Scientist: The target is a PqqD family protein: MQPDCKRVYKRVEGVEFNETHDGMLVYDETGEKVHFVNLTASAILELCDGETDVEDMTNIMQEAFDLPAPPVEEVNECVTVLLSQGLIRVCGQS
The starting antibody Fv, numbered sequentially along each chain, is: VH: QVQLQQPGAEVVKPGASVRLSCKASGYLFRYFIMNWVKQRPGQGLEWIGNIYAKKGEINHNEKFKSKATLTADTSSSTAYMQLSSLTSDDSAVYYCARGSRFMPEFRYWGQGTTLTVSS VL: DVQMTQSPASLSVSVGETVTITCRASENVYNYVAWYQQKQGKSPQLLVYAASNLAAGVPSRFSGSGSGTQYSLKINSLQSEDFGSYYCQHYYSKVFTFGSGTKLEIK

The predicted pose of the binder on its target:
Amino acid sequence: MQPDCKRVYKRVEGVEFNETHDGMLVYDETGEKVHFVNLTASAILELCDGETDVEDMTNIMQEAFDLPAPPVEEVNECVTVLLSQGLIRVCGQS
Amino acid sequence: QVQLQQPGAEVVKPGASVRLSCKASGYLFRYFIMNWVKQRPGQGLEWIGNIYAKKGEINHNEKFKSKATLTADTSSSTAYMQLSSLTSDDSAVYYCARGSRFMPEFRYWGQGTTLTVSS
Amino acid sequence: DVQMTQSPASLSVSVGETVTITCRASENVYNYVAWYQQKQGKSPQLLVYAASNLAAGVPSRFSGSGSGTQYSLKINSLQSEDFGSYYCQHYYSKVFTFGSGTKLEIK
């Protein structure tokens, strides 16, 4: 399912997020699962705050990483993966 | 286009306080980090501190913790730095500079406010 | 506190020469090092971030390198617009530190 640009996501509770130099280690205490997410995915995960829709997320990513265009496909793919991994959930629609 | 607008100059008396402003445009202000930097005439750059408006997080260079108070108004996209108990040592150019949590380096700078503390 | 020891403090050079400015961190900063250029009377501008990445619009004659505690900014074939001051900065922790600066003057 392709995420809607108005959709809002939130990081799930009970998951510990630990920064590294090239991304983030994510520990799900309840499931004893460890995930590594790269720098781009860790930025998207931080923006999954229950308030930022996908459109704003792509604009923030473009600006934060000095990209020539909003990274719409990259953000949509990343959100899809984070959803499938159970690291984020749908929180609403803007 | 990202822009950080600062007043060009401020003149204040010793012992007073002053609030310097940095008005941002061209980006979603609350998601980025505003830094403040001091430069005395003929001297190098000193980092004062920063504020991340989205989370209300403030970090200071310990040297400036009691001197500088950092605030932000997201509705006006403006960062503020109040300097208290001014002395001649506070006479300097003060820059605002924007980074982010993900790419913390200072990619955009204001033109600076020249503060003169004069009796 | 991480200190950034920058050298040289000043350098007198001619157009066309190659310049290297160095910066030593008091502990490992894991390549979280930026370089800034400040022309006389102007605000600083980002040249290099993450030790070796050029910021957008920066000419390819600039390059950054280093790792651990040792970092360098190199300017190949110096141009007249390159005169000014240069600063390294670490941003490894939540507290940032600038080097003392290098003033680059025309000979």
């Amino acid at each position: 399912m392709q995420p809607d640009c108005k959709r809002v996501y939130k990081r799930v509770e009970g998951v510990e997020f630990n920064e590294t130099h090239d991304g983030m280690l994510v520990y799900d205490e309840t499931g004893e699962k460890v995930h590594f997410v790269n720098l781009t995915a860790s930025a998207i995960l931080e923006l999954c705050d229950g308030e930022t829709d996908v459109e704003d997320m792509t604009n923030i990513m473009q600006e934060a990483f000095d990209l020539p265009a909003p990274p719409v496909e990259e953000v949509n793919e990343c959100v899809t993966v984070l959803l499938s991994q159970g690291l984020i959930r749908v929180c609403g629609q803007s | 286009q990202v822009q950080l607008q600062q007043p060009g100059a401020e003149v204040v008396k010793p012992g007073a306080s002053v609030r310097l402003s940095c008005k941002a445009s061209g980006y979603l202000f609350r998601y980025f980090i505003m830094n403040w930097v001091k430069q005395r005439p003929g001297q190098g750059l000193e980092w004062i501190g920063n504020i991340y408006a989205k989370k209300g997080e403030i970090n200071h260079n310990e040297k400036f913790k009691s001197k500088a108070t950092l605030t932000a108004d997201t509705s006006s996209s403006t960062a503020y730095m109040q300097l208290s108990s001014l002395t001649s040592d506070d006479s300097a150019v003060y820059y605002c500079a924007r980074g982010s949590r993900f790419m913390p380096e200072f990619r955009y700078w204001g033109q600076g406010t020249t503060l003169t503390v004069s009796s | 506190d991480v200190q950034m020891t920058q050298s040289p403090a000043s350098l007198s050079v001619s157009v066309g020469e190659t310049v290297t400015i160095t910066c030593r961190a008091s502990e490992n900063v894991y390549n979280y090092v930026a370089w800034y250029q400040q022309k006389q009377g102007k605000s600083p501008q980002l040249l290099v971030y993450a030790a070796s990445n050029l910021a957008a619009g920066v000419p390819s004659r600039f390059s950054g390198s280093g790792s651990g505690t040792q970092y360098s900014l190199k300017i190949n074939s110096l141009q007249s617009e390159d005169f000014g001051s240069y600063y390294c900065q670490h941003y490894y922790s939540k507290v940032f530190t600038f080097g003392s600066g290098t003033k680059l003057e025309i000979k």

Colleague: Nothing here is measured; all structures and effects on binding are computed predictions.

Scientist: With H: and L: marking the binder's heavy and light chains, and target residues unprefixed, do H:F32D, H:Y52F and H:Y108F make it stickier?

Colleague: No, it is predicted to be far less sticky, with no reliable pose. H:F32 rests against I60, E63 and A64, while the tyrosines only graze E46 and E63. Aspartate probably suits that partly hydrophobic, partly acidic patch poorly, though this trial doesn't isolate it.

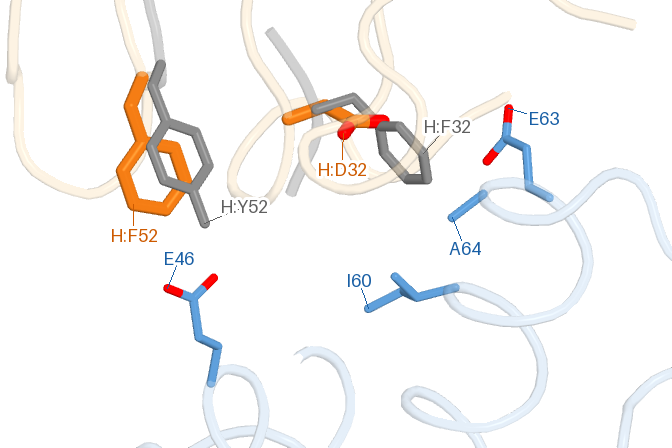
H:F32D and H:Y52F near E46, I60, E63 and A64, with old side chains gray, new ones orange and target residues blue. These views use one predicted model apiece and draw its polar contacts as dashes; the discussion ignores those that don't recur across predictions.

Scientist: Would H:R98H with H:S100M bind weaker than the starting design, or stronger?

Colleague: Much weaker, the predictions suggest. H:R98 has a salt bridge to E63, and H:S100 just brushes A64. The variant cannot be placed confidently; lost charge or crowding by methionine could be responsible.

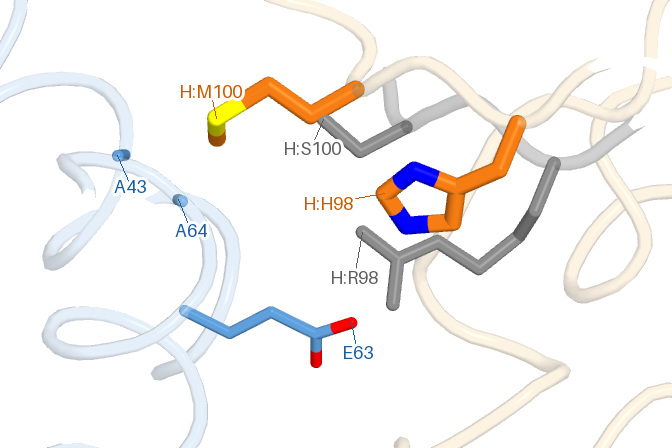
H:R98H and H:S100M beside A43, E63 and A64.

Scientist: Is H:E105R deleterious to binding?

Colleague: No, it is predicted to be highly advantageous and becomes the running best. The glutamate has no stable contact, whereas arginine forms a salt bridge with D66 and a hydrogen bond to the A64 backbone. Reversing the charge apparently suits this acidic stretch.

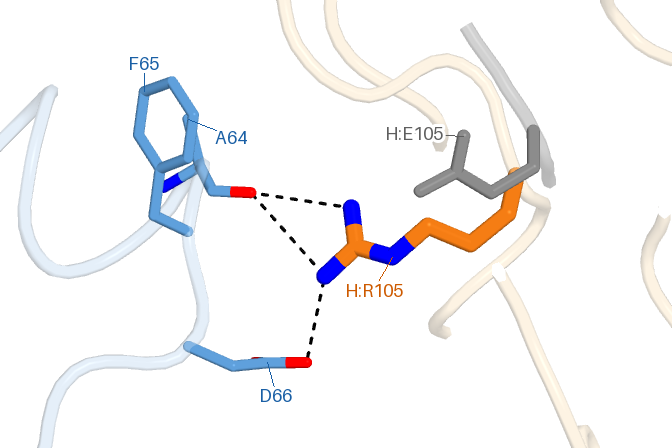
H:E105R with A64, F65 and D66.

Scientist: Do H:K54Y and H:K55L make the binder stickier?

Colleague: Yes, stickier as modelled, and both carry forward. H:Y54 trades lysine's salt bridge with D49 for packing against L47 and D49, plus hydrogen bonds to D49 and the E46 backbone. Either residue at H:55 only skims E46. Meanwhile H:F102 shifts from L47 and F65 to M24 and S42. The tyrosine's broader contact may explain the gain, but the mutations aren't separated.

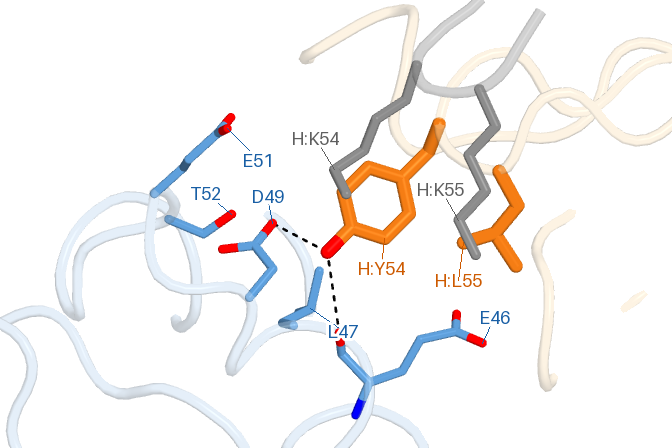
H:K54Y and H:K55L near E46, L47, D49 and T52.

Scientist: Would H:Y31F, H:Y54R and H:M103A together bind weaker than the running best, or stronger?

Colleague: Weaker, by prediction. H:F31 still lies against L47, T52 and I60, but lacks the hydroxyl that hydrogen-bonds to T52. H:R54 gains salt bridges to E46 and D49 but approaches the positive R11. H:A103 still touches F65. The lost bond, repulsion or the smaller side chain might each contribute.

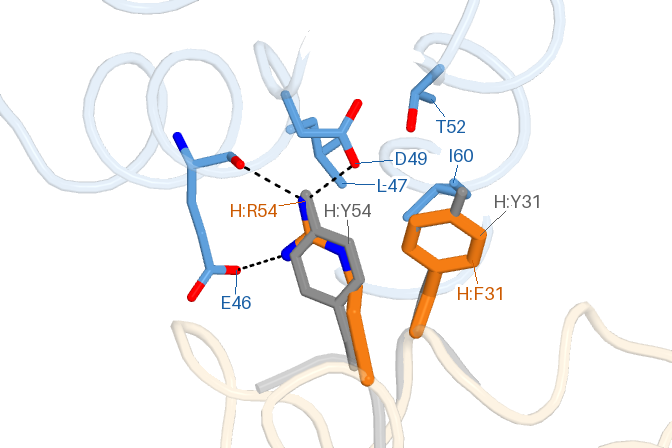
H:Y54R and H:Y31F among E46, L47, D49, T52 and I60.

Scientist: Is H:L28N deleterious?

Colleague: No, it is predicted to be neutral, so the running best stays. Leucine's packing against D56 and I60 disappears, as does that of H:Y31 against T52, suggesting these contacts are dispensable here.

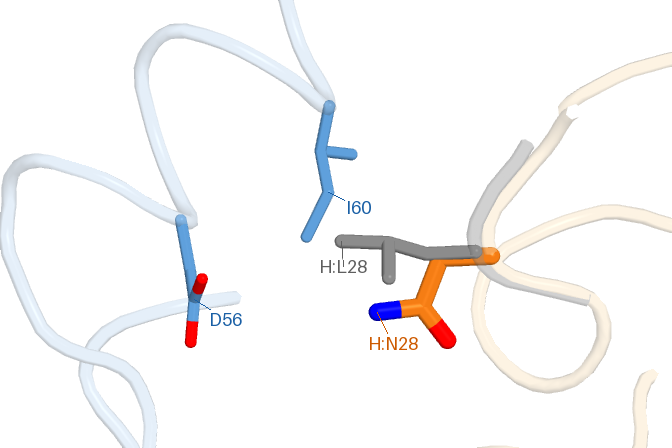
H:L28N beside D56 and I60.

Scientist: Does H:Y31L make the binder stickier?

Colleague: No, far less sticky in the predictions, with no dependable pose. Tyrosine spans L47, T52 and I60 and hydrogen-bonds to T52. Leucine is hydrophobic too, but probably cannot replace the ring's reach and flat surface, and it has no hydroxyl.

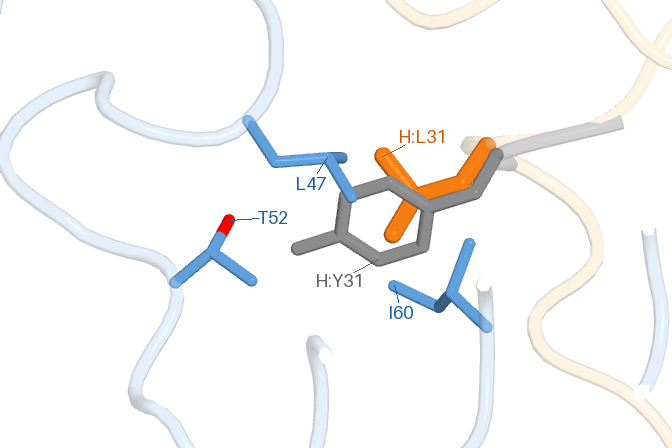
H:Y31L laid onto the earlier design's pose, with L47, T52 and I60.

Scientist: Would the variant with H:Y27H, H:S100A and L:Y32Q bind weaker or stronger?

Colleague: Stronger, as computed, and all three join the running best. H:27 exchanges packing against E63 for a hydrogen bond to D56. H:A100 stays against A64, and L:Q32 keeps the hydrogen bond to the H21 backbone without the ring's packing. Elsewhere H:L28 reaches N59, H:Y108 meets E63 and L:Y49 meets D66, while H:F32 and H:R98 lose some packing. The benefit may be spread across this rearrangement.

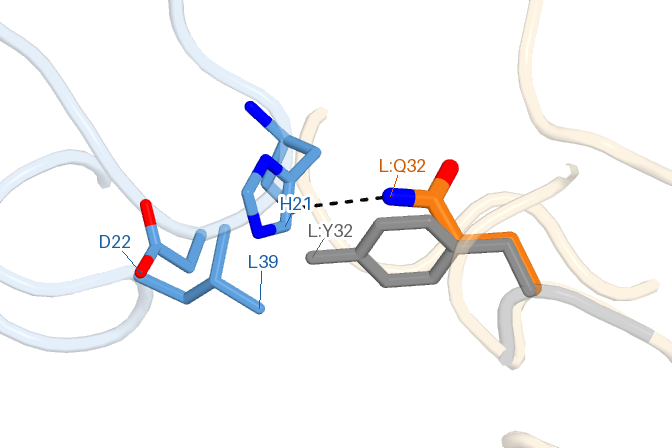
L:Y32Q near H21, D22 and L39.

Scientist: Is H:F102G deleterious?

Colleague: Yes, it is predicted to be severely deleterious, leaving the binder's placement uncertain. This CDR-H3 phenylalanine nestles among M24, L39, S42, A43 and E46. Glycine presumably leaves that space empty and loosens the loop.

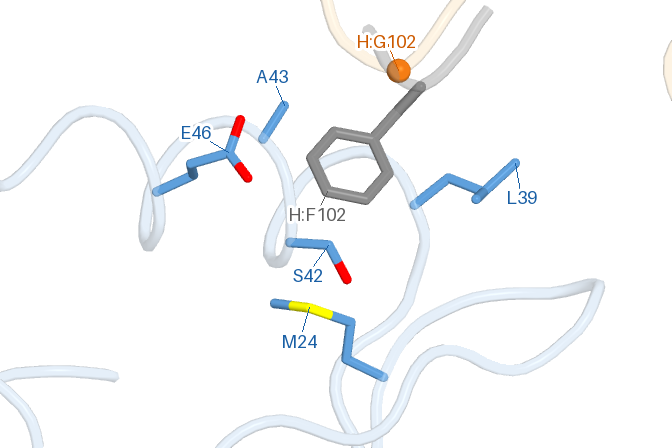
H:F102G laid onto the earlier pose, with M24, L39, S42, A43 and E46.

Scientist: Does H:F102S make the binder stickier?

Colleague: No, it is modelled as far less sticky, again without a convincing pose. Serine is less flexible than glycine, so losing the large hydrophobic ring is the likelier shared cause.

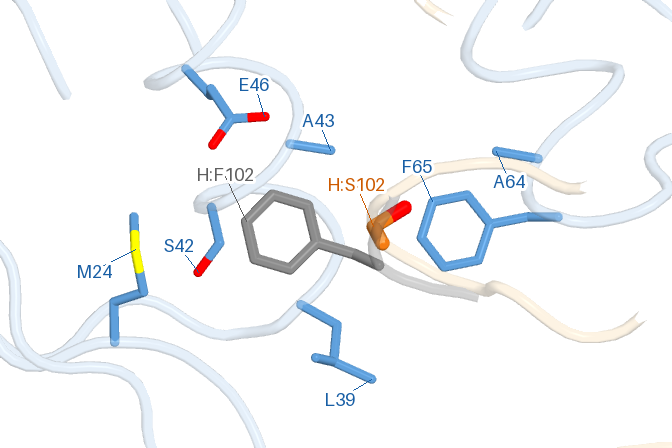
H:F102S overlaid on the earlier pose, near M24, L39, S42, A43 and E46.

Scientist: Would H:Y54G with L:Y49I bind weaker or stronger?

Colleague: Weaker is the prediction. Glycine gives up the contacts with E46, L47 and D49, and the framework isoleucine no longer rests against D66. L:Q32 also loses its bond to H21. Either missing tyrosine could matter.

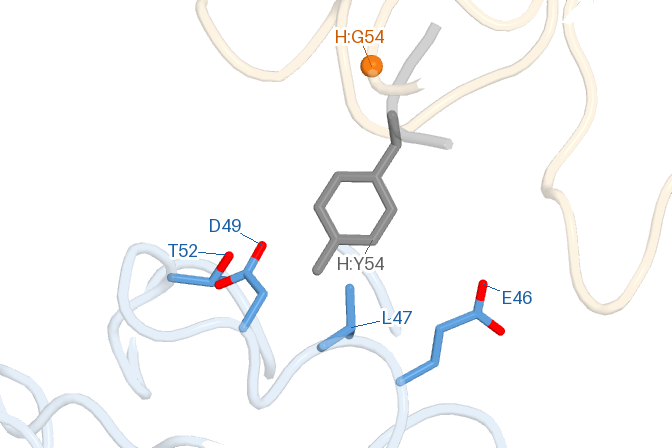
H:Y54G beside E46, L47, D49 and T52.

Scientist: Are H:H27Y, H:Y54K and H:M103P deleterious together?

Colleague: Yes, the predicted loss is large. H:27 loses its hydrogen bond to D56. H:K54 keeps the E46 backbone bond and forms a salt bridge with D49, but lacks the ring's packing. H:P103 still touches F65, though proline may distort the loop. The contacts of H:Y108 with E63 and L:Y49 with D66 also go, and no single cause stands out.

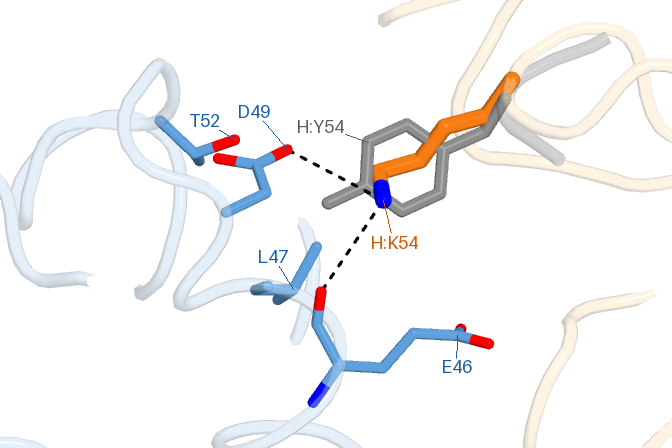
H:Y54K with E46, L47, D49 and T52.

Scientist: Does L:Y30F make the binder stickier?

Colleague: No, about equally sticky by prediction, so it isn't kept. Both rings lean on H21, suggesting the hydroxyl adds little.

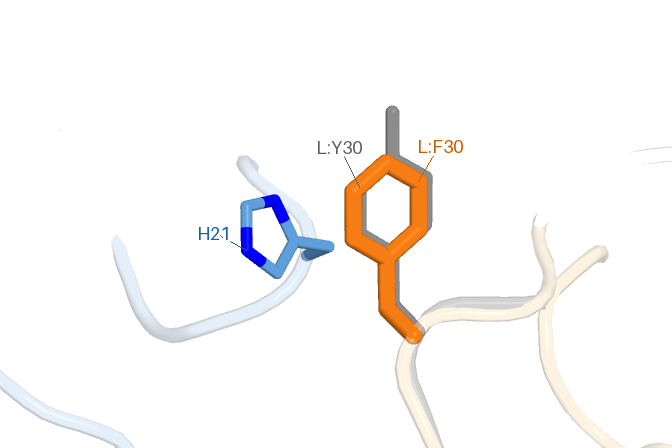
L:Y30F next to H21.

Scientist: Would H:Y31L, now on the current running best, bind weaker or stronger?

Colleague: Much weaker again, as modelled, with no trustworthy pose. The intervening mutations apparently don't compensate for the tyrosine's fit against L47, T52 and I60.

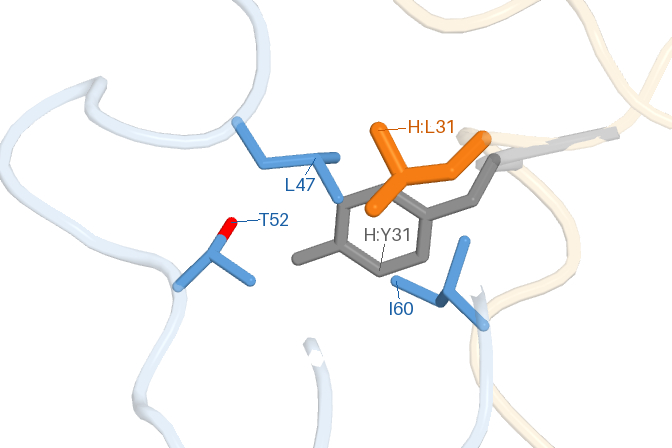
H:Y31L overlaid on the earlier pose, beside L47, T52 and I60.

Scientist: Is H:L28P with L:Q32Y deleterious?

Colleague: Yes, strongly so in the predictions. Proline keeps I60 but loses D56 and N59. Its neighbours suffer too: H:H27 loses its bond to D56, H:R30 its salt bridge to E51, and H:Y31 its packing against T52. L:Y32 adds packing against H21 and L39. Since asparagine is tolerated at H:28, proline may be distorting CDR-H1, though the light-chain mutation could share the blame.

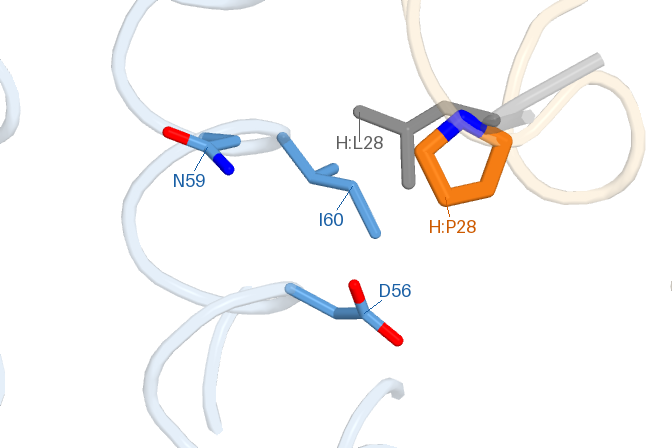
H:L28P near D56, N59 and I60.

Scientist: Does H:R30H make the binder stickier?

Colleague: No, predicted binding is about the same, and arginine stays. Histidine loses the salt bridge to E51 and makes no lasting replacement, so that bridge seems to contribute little.

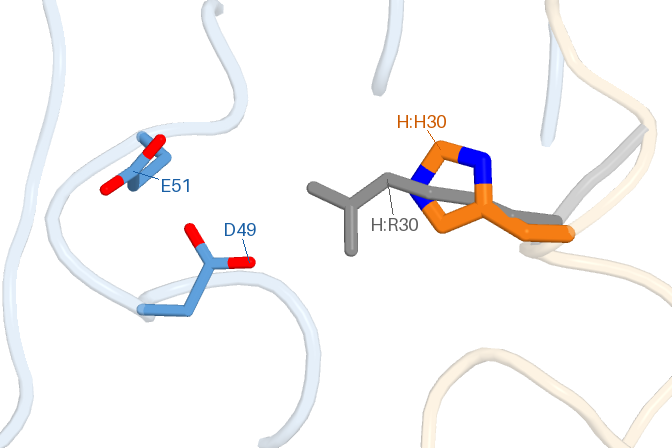
H:R30H with D49 and E51.

Scientist: Would H:R98N bind weaker or stronger?

Colleague: It is expected to bind weaker. The short, neutral asparagine loses the salt bridge to E63, and H:H27 and H:L28 come away from D56. A new hydrogen bond from H:Y108 to E63 apparently cannot compensate. This fits the earlier trial containing H:R98H.

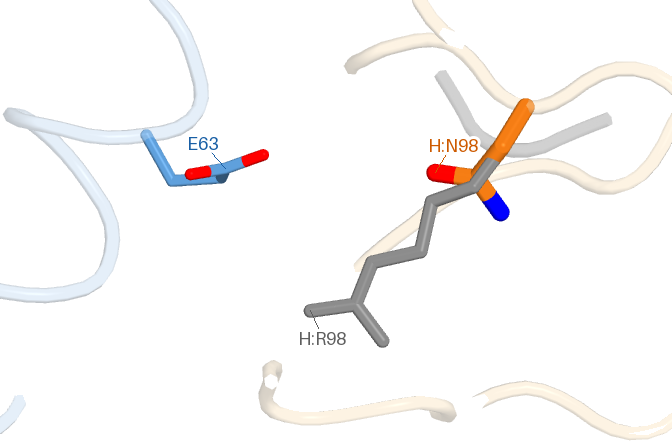
H:R98N beside E63.

Scientist: Is H:Y52F deleterious?

Colleague: No, it is computed to be neutral and isn't adopted. A hydrogen bond to E46 gives way to a glancing contact at no evident cost, suggesting this mutation isn't the main problem in the first trial.

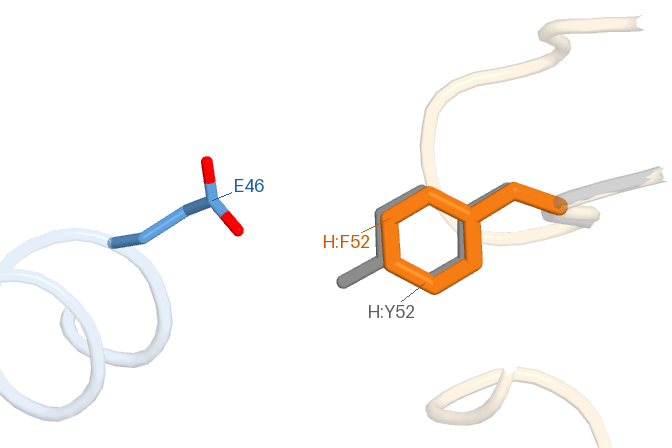
H:Y52F next to E46.

Scientist: Which design is best overall?

Colleague: The one carrying H:Y27H, H:K54Y, H:K55L, H:S100A, H:E105R and L:Y32Q, predicted to bind far better than the start: VH: QVQLQQPGAEVVKPGASVRLSCKASGHLFRYFIMNWVKQRPGQGLEWIGNIYAYLGEINHNEKFKSKATLTADTSSSTAYMQLSSLTSDDSAVYYCARGARFMPRFRYWGQGTTLTVSS VL: DVQMTQSPASLSVSVGETVTITCRASENVYNQVAWYQQKQGKSPQLLVYAASNLAAGVPSRFSGSGSGTQYSLKINSLQSEDFGSYYCQHYYSKVFTFGSGTKLEIK

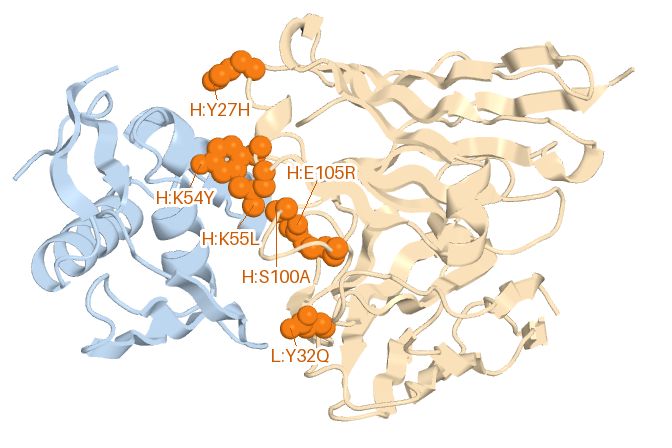
The whole final complex, target pale blue and binder pale orange, with side chains that differ from the start as orange spheres.

Scientist: What does this target want from a binder?

Colleague: The predictions favor aromatic rings against its helices and arginines at selected acidic sites. The clearest cases are H:Y31 across L47, T52 and I60, H:F102 among M24, L39 and A43, H:R98 at E63, and H:R105, which in the final design hydrogen-bonds to the backbone of E63 and A64. H:F32 against I60, H:Y54 at L47 and D49, and H:H27 at D56 also look favorable, though only from combined mutations. H:R101 pairs with E19 and E46, and H:R107 with D66, but neither is tested.

Not every contact seems essential: H:28, H:30, H:52 and L:30 each tolerate a substitution. The predictions argue against shrinking the rings at H:31 or H:102, removing the charge at H:98 and, less certainly, placing carboxylates near E63 and D66 or prolines in the contacting loops.